# Reading a nanobody's interface with a PaaI family thioesterase

A lone phenylalanine, the site's only aromatic residue, sits on a helix beside strands carrying both leucines and acidic side chains. This surface belongs to the target, a PaaI family thioesterase from Roseobacteraceae, and the binder is a nanobody. Every structure and outcome here comes from computation, not from measurement.

Target sequence: MTPFEFAQTVFDAQPFTRDLGAELLEASADGVVVALDLAPRHLQQHGIVHGGVLSAMADIALAFAGGLAMGSDAVTSEFKINYIRPVTGAGLLVRAEALGVTKRQAVVQARVFAGEALCCVAQGTIIRV

Starting nanobody: QVQLQESGGGLVQAGGSLKLSCTASGLTFSNYAMGWFRQIARKKREFVASIIKKGGSTNYLDSVKGRFIISRDDAKNTLYLQMNSLKPEDTAVYYCAAGAGSRPVPDSSSVLYWGQGTQVTVSS

This is the structural model for those sequences.
Amino acid sequence: MTPFEFAQTVFDAQPFTRDLGAELLEASADGVVVALDLAPRHLQQHGIVHGGVLSAMADIALAFAGGLAMGSDAVTSEFKINYIRPVTGAGLLVRAEALGVTKRQAVVQARVFAGEALCCVAQGTIIRV
Amino acid sequence: QVQLQESGGGLVQAGGSLKLSCTASGLTFSNYAMGWFRQIARKKREFVASIIKKGGSTNYLDSVKGRFIISRDDAKNTLYLQMNSLKPEDTAVYYCAAGAGSRPVPDSSSVLYWGQGTQVTVSS
């Protein structure tokens, strides 16, 4: 089973991730790419993307990138996110990669894009379970 | 680095044919939906055709339906557009585009990666 096939199986088994509508595009020990087609249910009351959607996309990408980098099932211990600019449009792309890896944890960075615009940066700790 | 590189554009007389190619690198091509857009002068890029990752379900701009055929060869990381019965109105820069794989690429705001463009000119 390739790293992508394994990650896809885990991704597809997550009810929250399915309900959000996220799609896994790339997955290896070197990083992940996750996309989301935006829908009205993702918006806050003024018509921009809800910060919770952005943080969920970042968390998903961080966890998968960390788990693949460690070669292990993993959970997010913590992360920080900076919301750089409001998000509108039809789609999001999140890129995540591990910055430092040990047997028991990975420090991972994620960047959220709308088109070419960088909208969020996150960094967190992903731990082996 | 994702790169989409188009080729096959050129000058052709009305009624003629061209086949565009787009080679992709830096991505897992089979995981993406692919499409073609075109741009006349400084207007917004207009959707032309798309093909999704599973079995090649296709969608076309009404004005090209029946004349243009989109296809993909995942083994070669290459997207194609066969353009037949060309009209002067088809003159444009044609762009390869990649989007999330389970849905057609419906408009330019859904595009994750763009190619460089190739000029197609159809003379009377």

Residues are numbered sequentially along each chain, without an antibody numbering scheme. Each variant is compared with the reference, meaning the best design so far. CDR1, CDR2 and CDR3 are the nanobody's binding loops.

## 1. S109R

Q: The binder's Ser109, in CDR3, grazes the target's Ala90 and Gly91. What is the predicted binding verdict on S109R?

A: Indifferent: no real change, so the reference stands. Arginine grazes the same residues, and its charge apparently finds no partner.

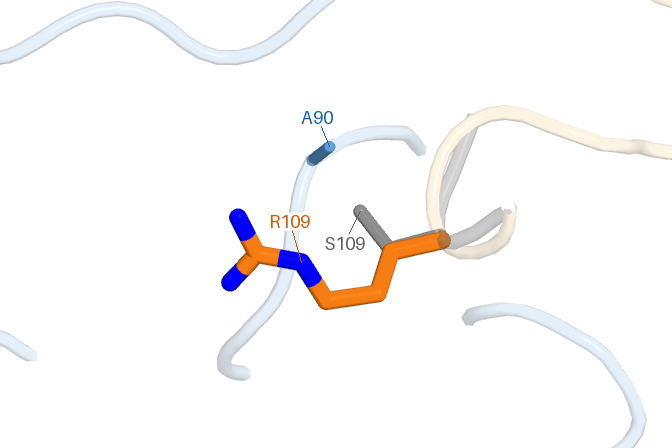
S109R beside the target's Ala90, with the old side chain gray, the new one orange and target residues blue. Dashes in these pictures mark polar contacts in a single prediction; a bond that most other predictions lack is treated as absent in the text.

## 2. N31T

Q: Asn31, in CDR1, rests against the target's Phe4 and hydrogen-bonds to the backbone of Leu25. Is N31T predicted to help or hurt?

A: It hurts. Threonine keeps those contacts and adds packing against Leu25, but the salt bridge from the binder's Lys53, in CDR2, to the target's Glu23 disappears. The branched side chain may shift how the loops sit.

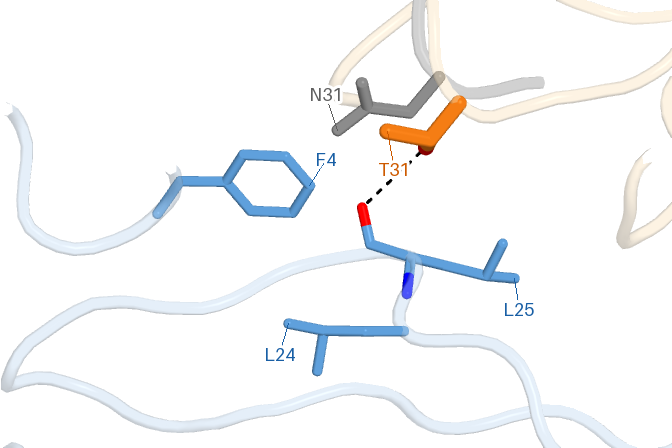
N31T with the target's Phe4, Leu24 and Leu25.

## 3. Y32F

Q: Tyr32, in CDR1, lies against the target's Leu25 and Glu26 and hydrogen-bonds to Glu26. What impact does Y32F have on computed binding strength?

A: It decreases sharply. No reliable pose emerges, so the new contacts are unknown. Phenylalanine lacks only the hydroxyl, which suggests that the bond to Glu26 matters greatly.

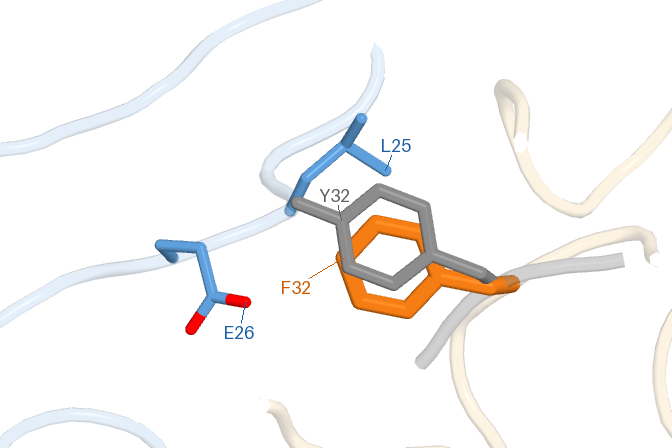
Y32F with the target's Leu25 and Glu26.

## 4. L112F

Q: Leu112, in CDR3, leans on the target's Leu93. If the reference acquires L112F, which way is binding expected to move?

A: Upward, by a large margin, and this variant becomes the reference. Phenylalanine keeps Leu93 and also reaches Ala35 and Leu92. Its broad ring probably covers more of this nonpolar patch than leucine can.

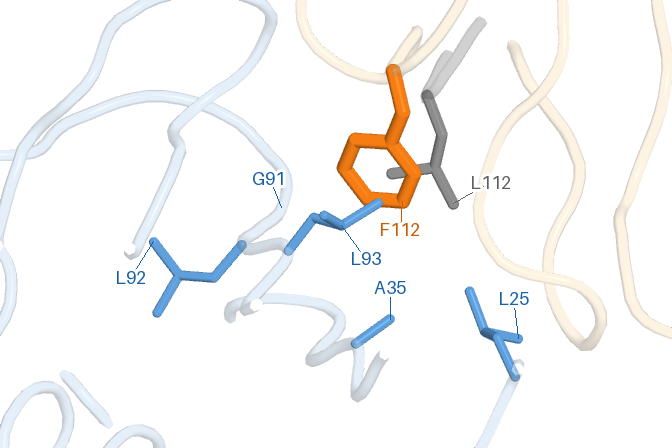
L112F among the target's Leu25, Ala35, Gly91, Leu92 and Leu93.

## 5. S110A

Q: Ser110, in CDR3, only brushes the target's Ala90. What is the modelled binding verdict on S110A?

A: Favorable: stronger binding, and S110A joins L112F in the reference. Alanine settles against Ala90. Shedding the hydroxyl may let the loop approach without burying an unpaired polar group.

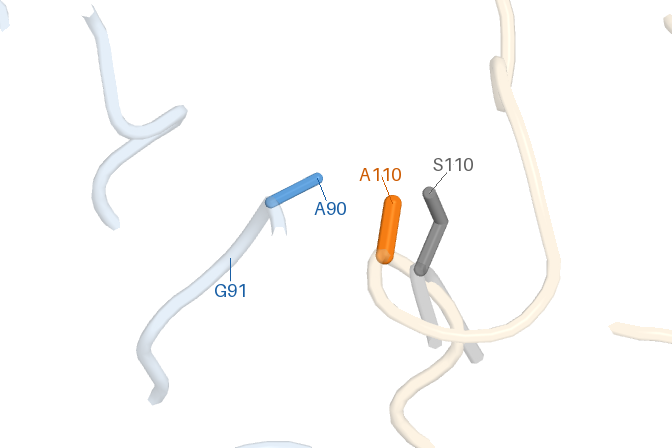
S110A beside the target's Ala90 and Gly91.

## 6. G101R

Q: Gly101, in CDR3, hydrogen-bonds through its backbone to the target's Glu23. Does G101R help or hurt predicted binding?

A: It hurts. Arginine meets the target's Asp37 and forms a salt bridge, but Glu23 loses its backbone bond and its bridge to the binder's Lys53. A side chain here seems to disturb the arrangement around Glu23.

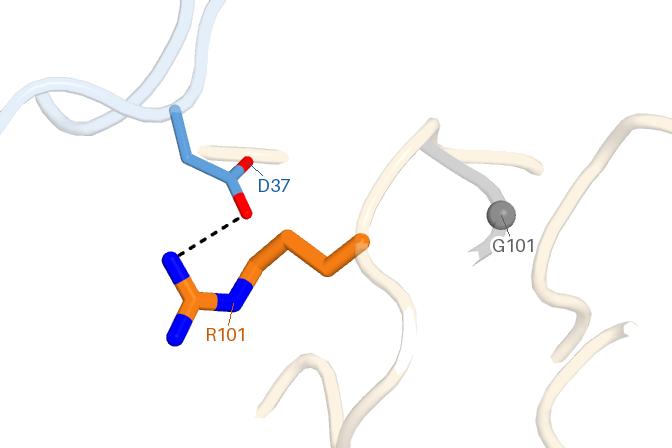
G101R near the target's Asp37, with the old binder laid onto the new pose.

## 7. Y32W

Q: The binder's Tyr32 packs against the target's Leu25 and Glu26, donating a hydrogen bond to the latter. How does Y32W affect modelled binding strength?

A: It decreases. Tryptophan still bonds to Glu26 and packs against Leu25, Val33 and Leu93, while the binder's Arg103 gains a salt bridge to Asp37. However, the binder's Ser109 leaves Gly89 and its Phe112 leaves Ala35. The bulkier ring may nudge CDR3 aside.

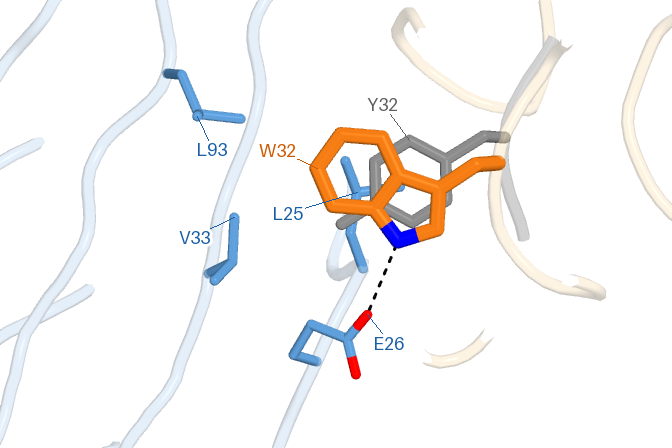
Y32W with the target's Leu25, Glu26, Val33 and Leu93.

## 8. V105I

Q: Val105, in CDR3, has no lasting contact with the target. With V105I, which way would predicted binding move?

A: Upward, and V105I is carried into the reference. Isoleucine makes no lasting contact either, but the binder's Arg103 gains a salt bridge to the target's Asp37 and a hydrogen bond to the Ala90 backbone. The effect is presumably indirect, through the shape of the loop.

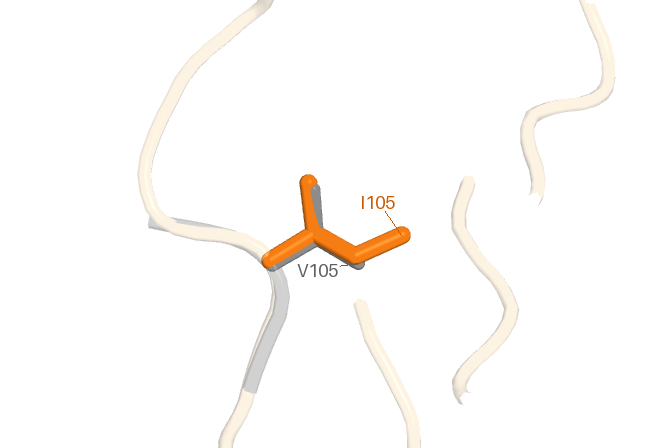
V105I, with no target residue close enough to be drawn.

## 9. A110G

Q: The binder's Ala110 sits against the target's Ala90. What is the computed binding verdict on A110G?

A: Indifferent: about the same, so alanine stays. Glycine only skims Ala90 and Gly91, while the binder's Pro106 comes to rest on Ala90, perhaps compensating. Alanine's methyl group appears dispensable.

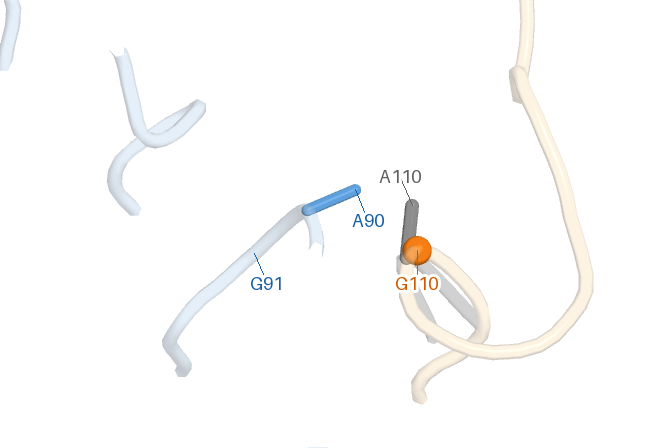
A110G beside the target's Ala90 and Gly91.

## 10. L27P

Q: Leu27, in CDR1, makes glancing contact with the target's Glu26. Is L27P expected to help or hurt?

A: It hurts badly. Proline has no steady contact. The binder's Thr28 now packs against Glu26 but stops hydrogen-bonding to it, and the bridge from Lys53 to the target's Glu23 goes. Leucine may support a CDR1 shape that proline cannot.

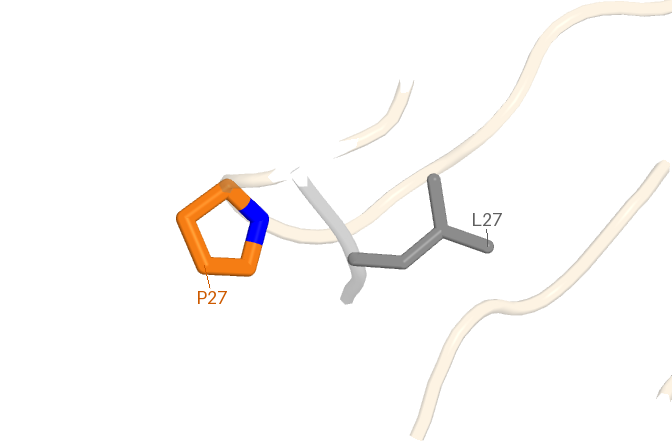
L27P, with the old binder laid onto the new pose and no target residue near enough to draw.

## 11. L27A

Q: The binder's Leu27 just reaches the target's Glu26. What does L27A do to predicted binding strength?

A: It decreases. Alanine makes the same faint contact, so the contacts do not explain the drop. Leucine's bulk may brace the loop from within.

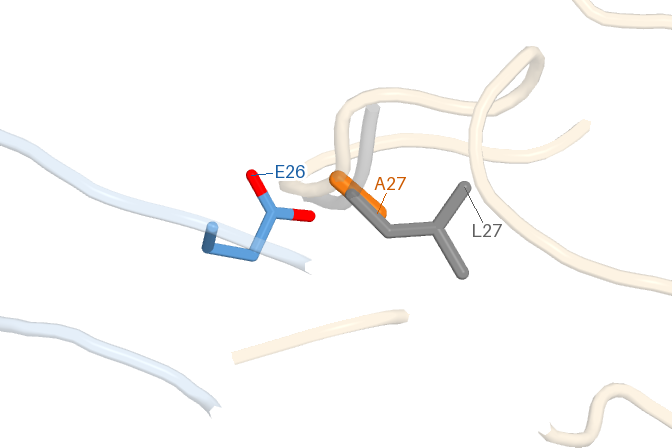
L27A near the target's Glu26.

## 12. A100H

Q: Ala100, in CDR3, lightly touches the target's Glu23, Ala35 and Asp37. If the reference acquires A100H, where does modelled binding go?

A: Steeply downward. Histidine hydrogen-bonds to Glu23 and Asp37 and presses against them, Ala35 and Leu36. These added contacts do not explain the loss, though crowding or the cost of burying polar groups might.

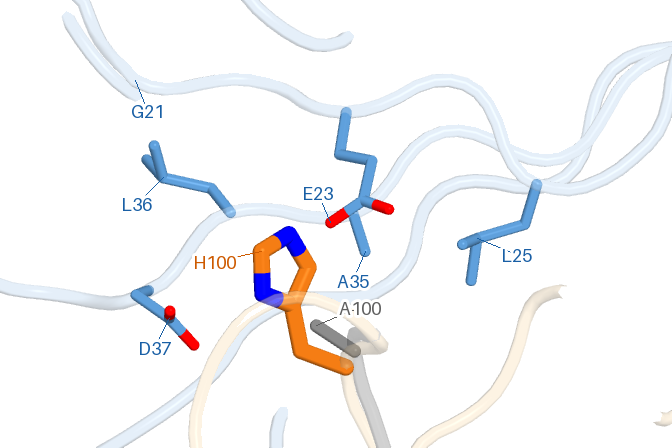
A100H among the target's Glu23, Leu25, Ala35, Leu36 and Asp37.

## 13. L27N

Q: The binder's Leu27 is at the fringe of the target's Glu26. What is the predicted binding verdict on L27N?

A: Unfavorable: much weaker binding. Asparagine has no steady target contact. The binder's Thr28 trades its backbone bond to Glu26 for packing, and Tyr32 stops packing against Glu26. Together with proline and alanine, this suggests that CDR1 relies on a sizeable nonpolar residue here.

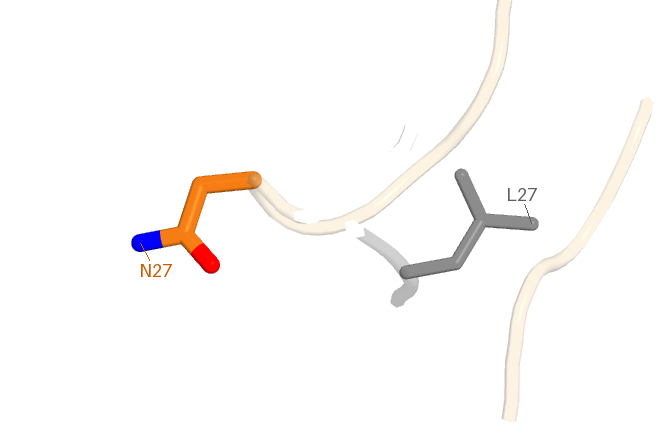
L27N, with the old binder laid onto the new pose and no target residue within drawing range.

## 14. Y32M

Q: The binder's Tyr32 contacts the target's Leu25 and hydrogen-bonds to Glu26. Does Y32M help or hurt computed binding?

A: It hurts severely. Methionine keeps only the packing against Leu25. Tryptophan, the one replacement able to donate a hydrogen bond, costs the least, which points to the Glu26 bond as central to this position.

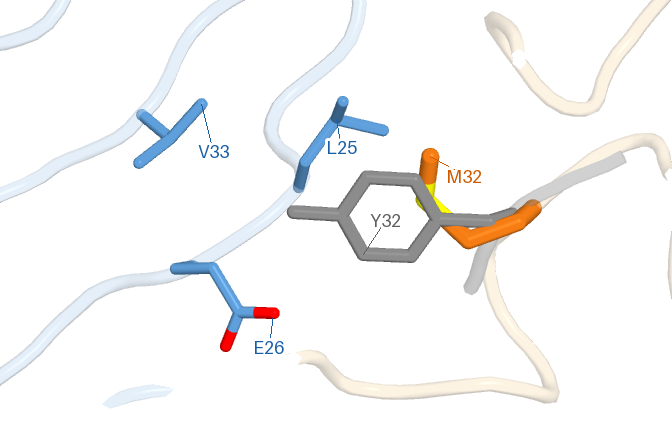
Y32M with the target's Leu25, Glu26 and Val33.

## 15. A110P

Q: The binder's Ala110 nestles against the target's Ala90. What is the impact of A110P on expected binding strength?

A: It decreases greatly. Proline still packs against Ala90, but the binder's Arg103 and Ser109 lose their hydrogen bonds to that residue's backbone, and Ser109 leaves Gly89. Proline's constrained backbone probably bends the loop in a way that alanine and glycine do not.

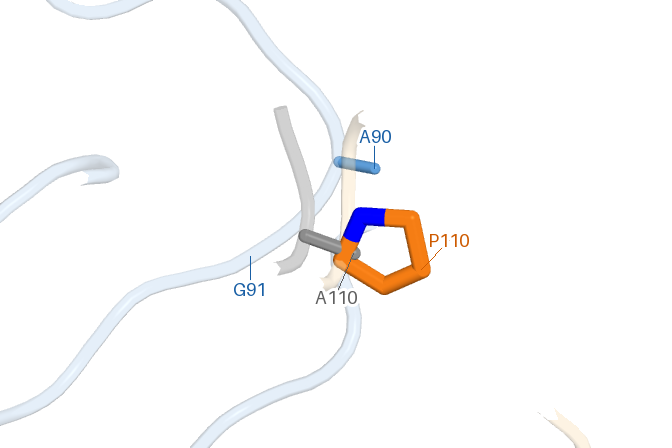
A110P beside the target's Ala90 and Gly91.

## 16. G101N

Q: The backbone of the binder's Gly101 bonds to the target's Glu23. With G101N, which direction does predicted binding take?

A: Downward. Asparagine keeps that bond, and the binder's Ser102 gains one to the target's Asp37. As with arginine, though, the salt bridge from Lys53 to Glu23 is lost, so glycine's lack of a side chain may be what accommodates it.

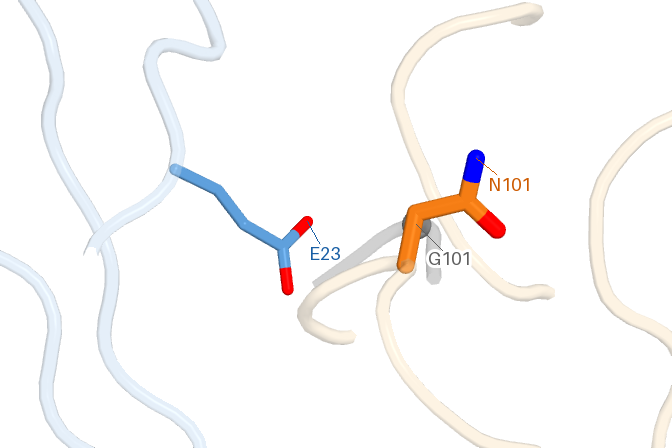
G101N beside the target's Glu23.

## The best design

The best design is variant 8, which carries V105I/S110A/L112F. It is predicted to bind far better than the starting nanobody, and its interface is modelled with confidence.

Final nanobody: QVQLQESGGGLVQAGGSLKLSCTASGLTFSNYAMGWFRQIARKKREFVASIIKKGGSTNYLDSVKGRFIISRDDAKNTLYLQMNSLKPEDTAVYYCAAGAGSRPIPDSSAVFYWGQGTQVTVSS

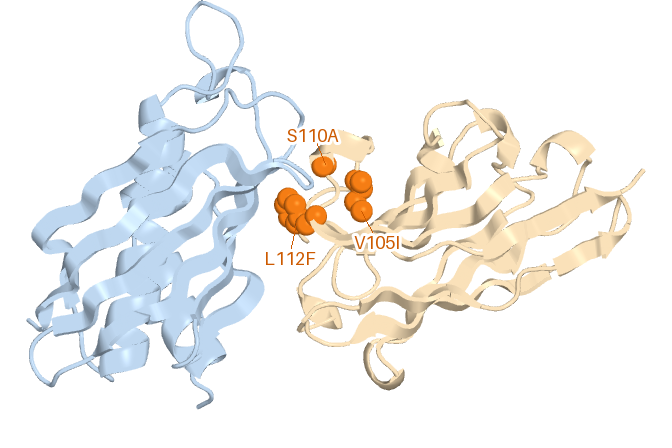
The whole final complex, with the target pale blue, the binder pale orange and side chains that differ from the start as orange spheres.

## What this target wants

The predictions favor hydrogen-bond donors and positive charges facing the target's acidic residues. Its Glu26 pairs with the binder's Thr28 and Tyr32, and tyrosine outperforms every replacement tried at 32. Its Glu23 takes Lys53, Ser102 and the Gly101 backbone, while its Asp37 takes Arg103.

On the target's nonpolar patch around Ala35 and Leu93, they favor an aromatic ring at binder position 112, with Tyr113 also covering Leu93 and bonding to the target's Arg95. The binder's Asn31 covers the target's Phe4. Beside the target's Ala90, alanine or glycine suits position 110. Leucine at 27 and isoleucine at 105 are preferred despite little or no target contact, probably because they shape the loops.

The predictions argue against proline at 27 or 110, a small or polar residue at 27, threonine at 31, losing the donor or enlarging the ring at 32, and larger side chains at 100 or 101. Added contacts alone do not ensure a better prediction, especially when they displace existing ones around Glu23 or Glu26.